Side-chain replacements in a minibinder against a DUF6894 domain-containing protein from Sphingobium sp. ba1

Target sequence: MPRYHLNLFNSADTYDEDGRDFEDLAAAKEEAIRSSRDLMAEHVKAGEPIDLGHRIEVADDEGKVLATIDFRELITITDSKAAAA

Starting binder sequence: MREEREEESEERELLEELKERYRELKERLRRMEEESGEHSVILDLYAKQIEKRLEKPPLTEEEEEELERRFERAERFLKYLERRLERRRRRR

This is the structural model for those sequences.
């Protein structure tokens, strides 16, 4: 099973130095997406701000970034009144 | 000098209390992941942020406040996930 490192980049970058085994890259991405959406859902429920500047980079053991999950791409917020222009 | 010694003793007690709080957080996280079969990437990273800060004593007052915010964030998110796990298990 390949190993990927899921690193969080925000105001305080955090590296997953040990990494974790996943079935494949898609599985690693899916887990990162799910975890990020869970966090945003918790913030909504708690009335806390959502920081769309967060991202997770999925890297291999050599440090090559294979995928990037941007928090802003994981939700869609619309404002029907702003779109009327 | 008594005031300084008392402050140093209180700082050691705080650090030990925070380390114990961290161990409890990690144990709760481990249990939640075991029972759910799901891994939380974000919560693992939050726990690492806390661990790294605890490895650099002593803490200034500002650093203590920041660390407390990190604990609260992690514990609140873990509680959210634990509640969701309980709701899912009741529906089965």
């Amino acid at each position: 099973m390949p190993r990927y490192h899921l690193n969080l980049f925000n105001s305080a970058d955090t590296y997953d130095e040990d990494g974790r085994d996943f079935e494949d890259l898609a599985a690693a991405k899916e887990e990162a997406i799910r975890s990020s959406r869970d966090l945003m859902a918790e913030h909504v429920k708690a009335g806390e701000p959502i920081d769309l500047g967060h991202r997770i980079e999925v890297a291999d053991d050599e440090g090559k970034v294979l995928a990037t999950i941007d928090f802003r791409e994981l939700i869609t917020i619309t404002d029907s009144k702003a779109a009327a222009a | 000098m008594r005031e300084e010694r008392e402050e140093e003793s209180e700082e050691r007690e705080l650090l030990e209390e925070l380390k114990e709080r961290y161990r409890e957080l990690k144990e709760r996280l481990r249990r939640m992941e075991e029972e759910s079969g799901e891994h939380s990437v974000i919560l693992d990273l939050y726990a690492k942020q806390i661990e790294k800060r605890l490895e650099k004593p002593p803490l200034t007052e500002e650093e203590e406040e920041e660390l407390e915010r990190r604990f609260e964030r992690a514990e609140r998110f873990l509680k959210y996930l634990e509640r969701r796990l309980e709701r899912r298990r009741r529906r089965r």

All structures and effects on binding described here were computed, and none has been tested experimentally.

1. L45K+Q49Y+Y80R gave what was predicted to be a far poorer binder than the running best, here the starting design. In binder helix 2, L45 had rested against target L8, T14 and D16, while Q49 hydrogen-bonded to target T14 and the A12 backbone. Y80, in helix 3, had lain against target E42. The variant could not be placed reliably, so its contacts were unknown. Putting a charge beside target L8 may have been costly, but the replacements were not separated.

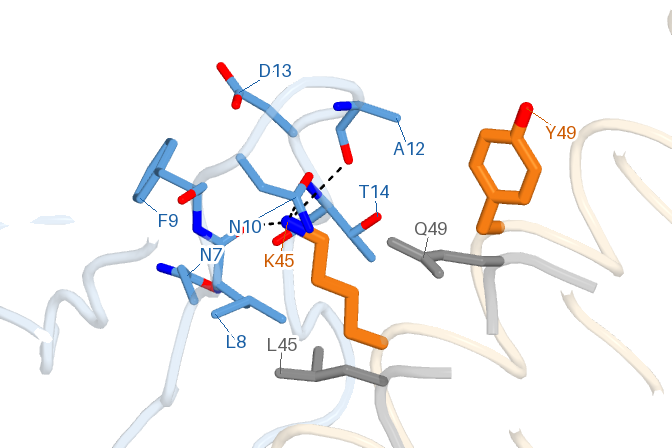
L45K and Q49Y near target L8, A12 and T14, with old side chains in gray, new ones in orange and target residues in blue. In every panel, a dashed line is a polar contact in that particular model; some don't hold up in repeat predictions, and the text doesn't count them.

2. Relative to the running best, E38Q+L45H was predicted to bind better. Binder H45 kept the leucine's partners, reached target Y15 and hydrogen-bonded to the backbone of target L6, plausibly because histidine can both pack and pair with a strand's polar groups. Loop position 38 only grazed target R34, before and after. Elsewhere, binder Y80 gained contact with target A41, and binder D44 lost its salt bridge to target R20. Both replacements were carried forward.

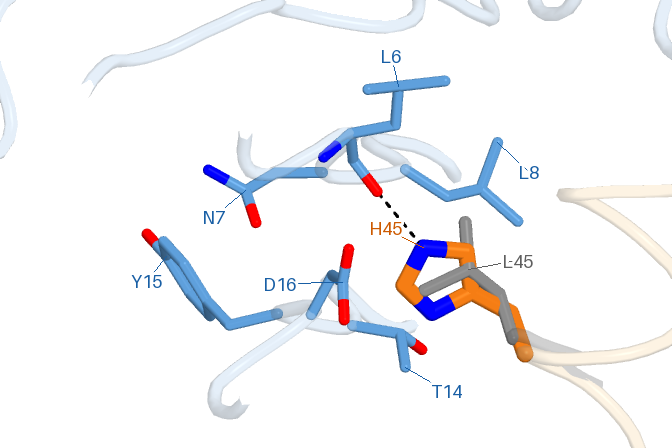
L45H beside target L6, L8, T14, Y15 and D16.

3. The modeling suggested that R69G+K79A+Y80L greatly loosened binding versus the running best. All lay in binder helix 3, where only Y80 had touched the target consistently, covering its helical residues A41, E42 and K45. No dependable pose emerged. Leucine may have covered that surface less well than an aromatic ring, although glycine at 69 could also have weakened the helix.

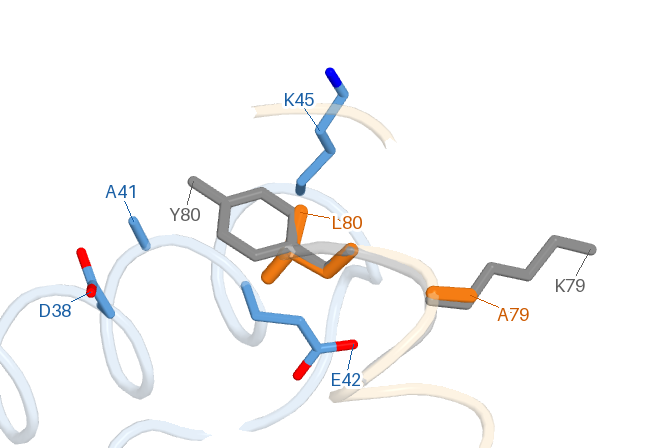
Y80L and K79A, overlaid on the earlier pose, near target D38, A41, E42 and K45.

4. The prediction for R76H+Y80N+R87W was that it bound the target much worse than the running best. Binder R76 had formed a salt bridge with target E42, beside the Y80 contact, while R87 sat near the like-charged target K45. The variant's placement was uncertain. Any relief of that repulsion was apparently outweighed, perhaps by losing the ring at 80 or the charge at 76.

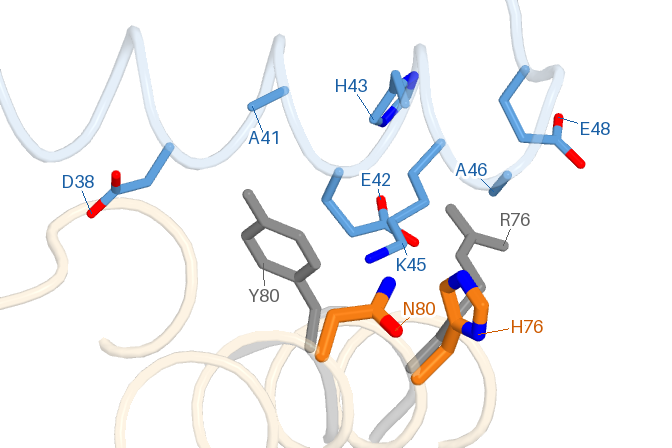
Y80N and R76H, overlaid on the earlier pose, near target A41, E42 and K45.

5. In terms of predicted binding, K52E+F77D+L81V was a large step backward from the running best. Binder K52 had paired with target E17, F77 had lain across target D38, L39 and E42, and L81 had touched target D38. No trustworthy complex was obtained. The new carboxylates at 52 and 77 would both have faced acidic residues, making repulsion a reasonable explanation, alongside lost nonpolar packing.

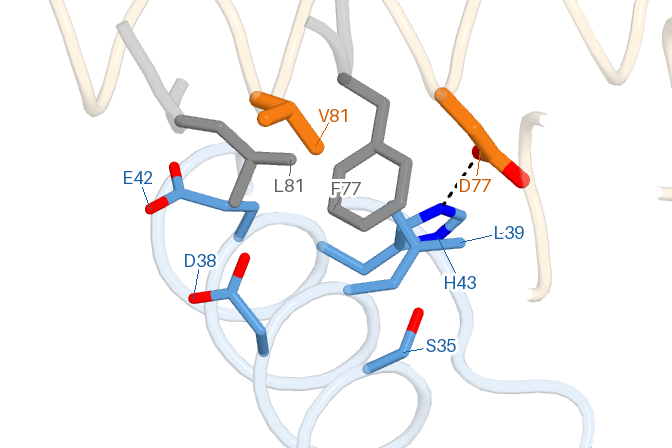
F77D and L81V beside target D38, L39 and E42.

6. With H45L+K48I+R76A in place, the binder was predicted to outperform the running best. The restored L45 gave up the backbone hydrogen bond and packed against target L6, L8 and T14. I48 exchanged the lysine's salt bridge to target D16 for packing on target T14 and D16, while A76 merely brushed target E42, the arginine's former partner. Binder V41 also gained contact with target A32. Closer nonpolar packing along helix 2 seemed to outweigh the lost polar interactions, and all three replacements were kept.

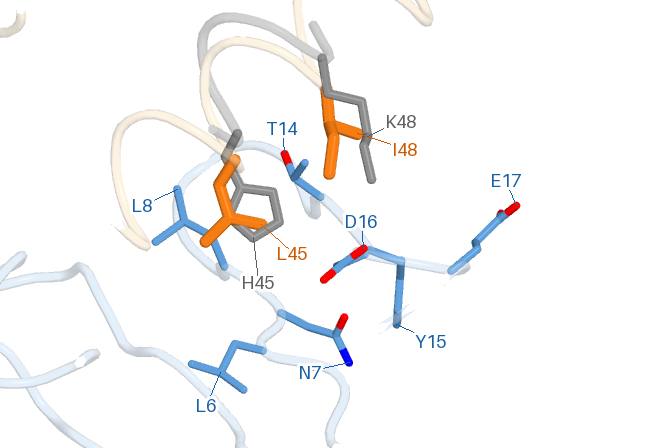
H45L and K48I against target L6, L8, T14 and D16.

7. H39I+A74G gave what was expected to be a much weaker binder than the running best. H39, in the binder loop preceding helix 2, had rested against target R20 and E31, whereas A74 in helix 3 had no persistent contact. The variant found no reliable pose. Isoleucine may have suited those charged neighbors poorly, or glycine may have destabilized the helix.

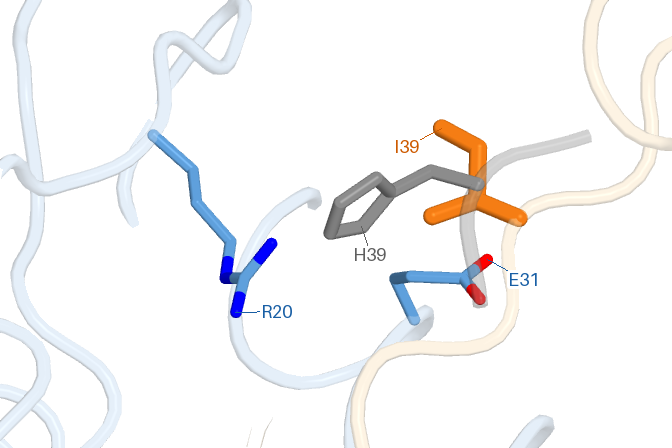
H39I beside target R20 and E31.

8. Relative to the running best, V41F+I42F+Y46A was predicted to bind far worse. At the start of binder helix 2, V41 had fitted against target L6, E31 and A32, and I42 against target S35, S36, L39 and F71. Both had hydrogen-bonded to target S35 through their backbones, and Y46 had touched target L39. The new arrangement could not be established. The phenyl rings were possibly too bulky for so close an approach, while alanine offered little to target L39.

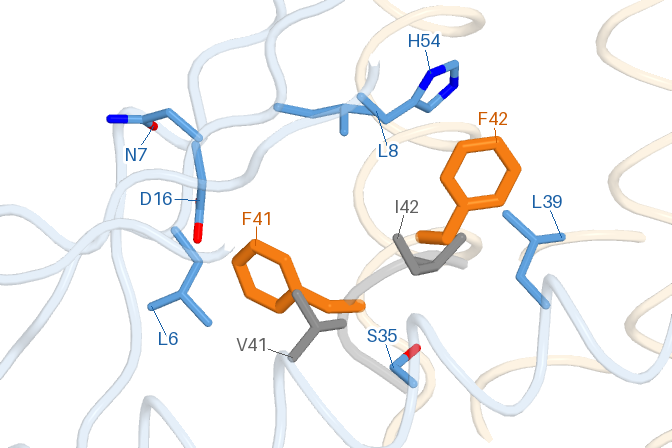
V41F and I42F, overlaid on the earlier pose, near target L6, L8, S35 and L39.

9. The modeling suggested that Y22F+E51S+F77L sharply weakened binding versus the running best, and it yielded no dependable complex. Binder Y22 in helix 1 and E51 in helix 2 had made no lasting target contact, leaving F77 as the likeliest cause. Unlike the aspartate in variant 5, leucine added no charge, which hinted that the ring's breadth across target D38, L39 and E42 mattered. Effects on the binder's fold remained possible.

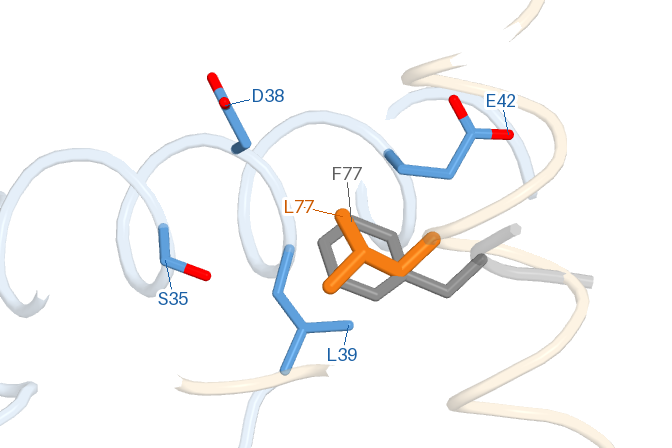
F77L beside target S35, D38, L39 and E42.

10. The prediction for D44H+R53L+E66I was that it bound the target better than the running best. Position 44 in binder helix 2 only skimmed target R20 with either side chain, and positions 53 and 66 stayed without steady contact, so the replacements' own contacts did not explain the gain. The unchanged binder R73, however, formed a salt bridge with target E42 and a hydrogen bond to target H43, while binder L45 lost contact with target L6. A small shift of the helices may have been responsible. This variant became the running best.

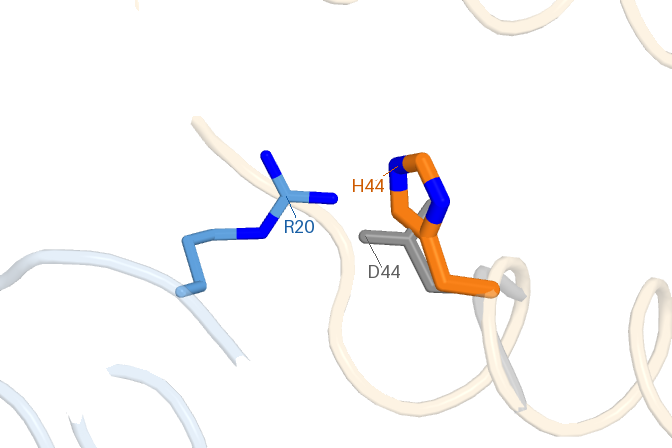
D44H near target R20.

11. In terms of predicted binding, R2P+H39I+S40P was a major step backward from the running best. Binder H39 had packed against target R20 and E31 and hydrogen-bonded to R20, whereas I39 made only a backbone hydrogen bond to R20. P40 lacked the serine's hydrogen bond to target S35, and position 2 remained outside the interface. Binder I42 and Y46 reached target L8, and H44 bonded to target D16, but binder V41 lost target A32, L81 lost target D38, and the R73 salt bridge broke. The altered loop appeared to have reseated the binder less favorably.

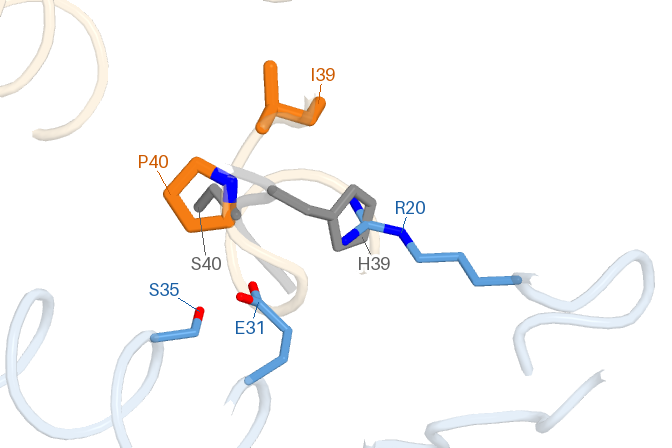
H39I and S40P near target R20, E31 and S35.

12. With V41H+Q49H+R84N in place, the binder was predicted to fall far short of the running best. Binder H41 hydrogen-bonded to the target L6 backbone and touched target D16, but no longer packed on target A32. H49 lost the glutamine's hydrogen bond to target T14, and the short, neutral N84 could not maintain the salt bridge to target D38. Binder S40 also lost its bond to target S35, while L45 gained contact with target D16. The new contacts apparently failed to offset these losses.

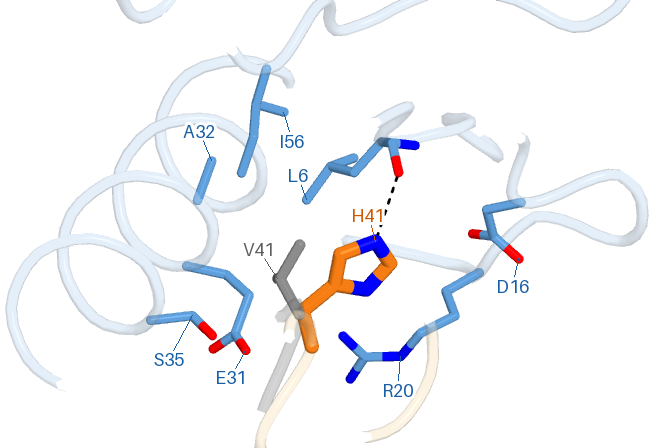
V41H among target L6, D16, E31, A32 and S35.

13. H44M+Y80A gave what was predicted to be a far poorer binder than the running best, with no reliable placement on the target. Binder H44 had scarcely met target R20, whereas Y80 had covered target A41 and E42. Removing the ring was therefore the more plausible cause, consistent with the earlier variants at 80.

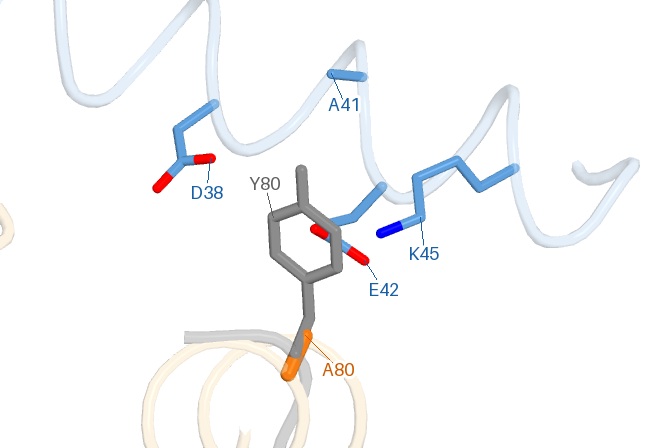
Y80A near target D38, A41, E42 and K45.

14. Relative to the running best, H39I+R73T was expected to bind much worse. It removed the binder histidine that engaged target R20 and E31, together with the arginine that reached target E42 and H43. The resulting pose was uncertain. Isoleucine has no polar side-chain group and threonine is short and uncharged, so both ends of the interface may have suffered.

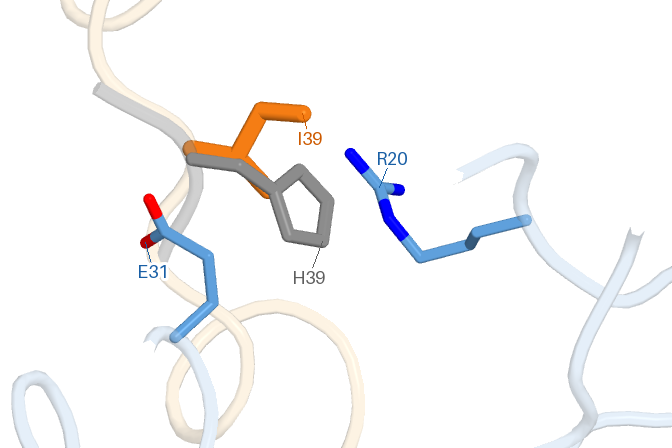
H39I next to target R20 and E31.

15. The modeled complex suggested that M1P+Y80L+R91A greatly loosened binding versus the running best. Binder positions 1 and 91, at the chain ends, made no steady contact in either form. L80 still touched target E42 but no longer reached A41. Binder R73 also lost target E42 and H43, and L81 lost target D38. Although not a clean isolation, this suggested that the tyrosine helped seat helix 3 as a whole.

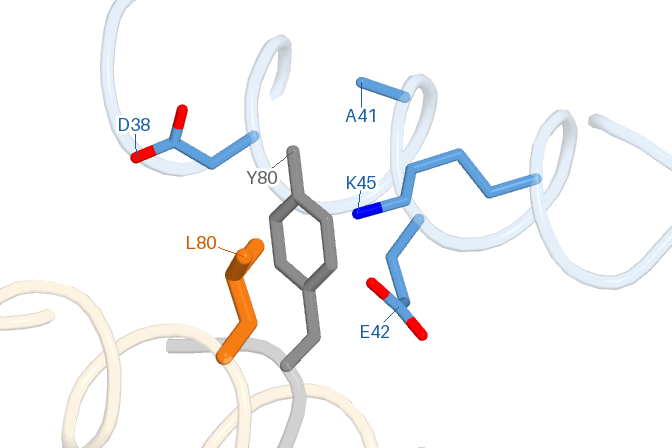
Y80L beside target D38, A41, E42 and K45.

16. The prediction for H39I+S40P was that it bound the target far worse than the running best. As in variant 11, binder I39 bonded to target R20 only through its backbone, and P40 made just glancing contact with target R20, E31 and S35. Binder V41 and H44 gained hydrogen bonds to target E31 and D16, respectively, but V41, L45 and L81 lost their respective packing on target A32, T14 and D38. The loop pair thus sufficed for the predicted loss without R2P, though their individual shares remained unknown.

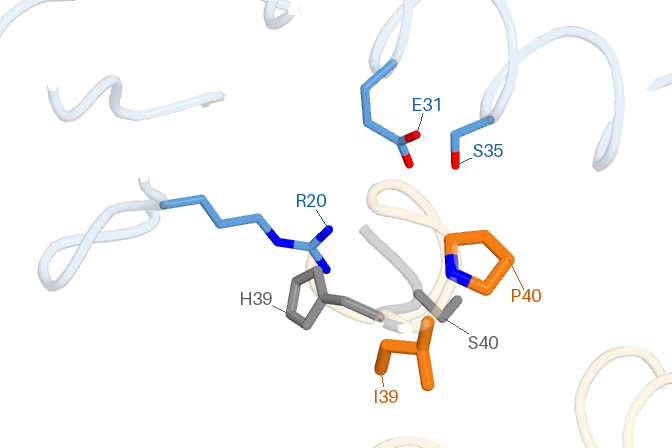
H39I and S40P near target R20, E31 and S35, with the earlier binder overlaid on the new pose.

The best design overall was variant 10, which carried E38Q, D44H, K48I, R53L, E66I and R76A, with position 45 returned to leucine. Its interface was modeled with confidence, and it was predicted to bind far better than the starting design.

Final binder sequence: MREEREEESEERELLEELKERYRELKERLRRMEEESGQHSVILHLYAIQIEKLLEKPPLTEEEEEILERRFERAEAFLKYLERRLERRRRRR

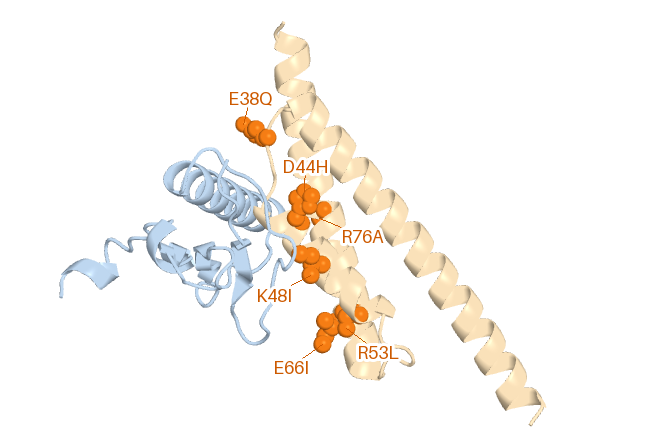
The final complex, with the target in pale blue, the binder in pale orange and side chains differing from the start as orange spheres.

Taken together, the predictions favored a polar loop followed by a largely nonpolar face on binder helix 2. H39 met target R20 and E31, and S40 bonded to target S35. The compact, branched V41 and I42 fitted against target L6, A32, S35 and L39. L45 and I48 covered the patch formed by target L8, T14 and D16, with Q49 hydrogen-bonding to T14. Histidine was also accommodated at 45, and the salt bridges from 48 and 76 proved dispensable in the models.

On binder helix 3, the predictions favored aromatic rings at 77 and 80 and leucine at 81, lying along the target helix from D38 to E42. Arginines at 73 and 84 flanked them, pairing with target E42 and D38. The models disfavored variants with nonaromatic residues at 77 or 80, isoleucine at 39 with or without proline at 40, larger side chains at 41 and 42, lysine at 45, or acidic groups facing the target's carboxylates. Because every variant combined replacements, these preferences remained inferences, best supported by the recurring results at binder positions 39, 77 and 80.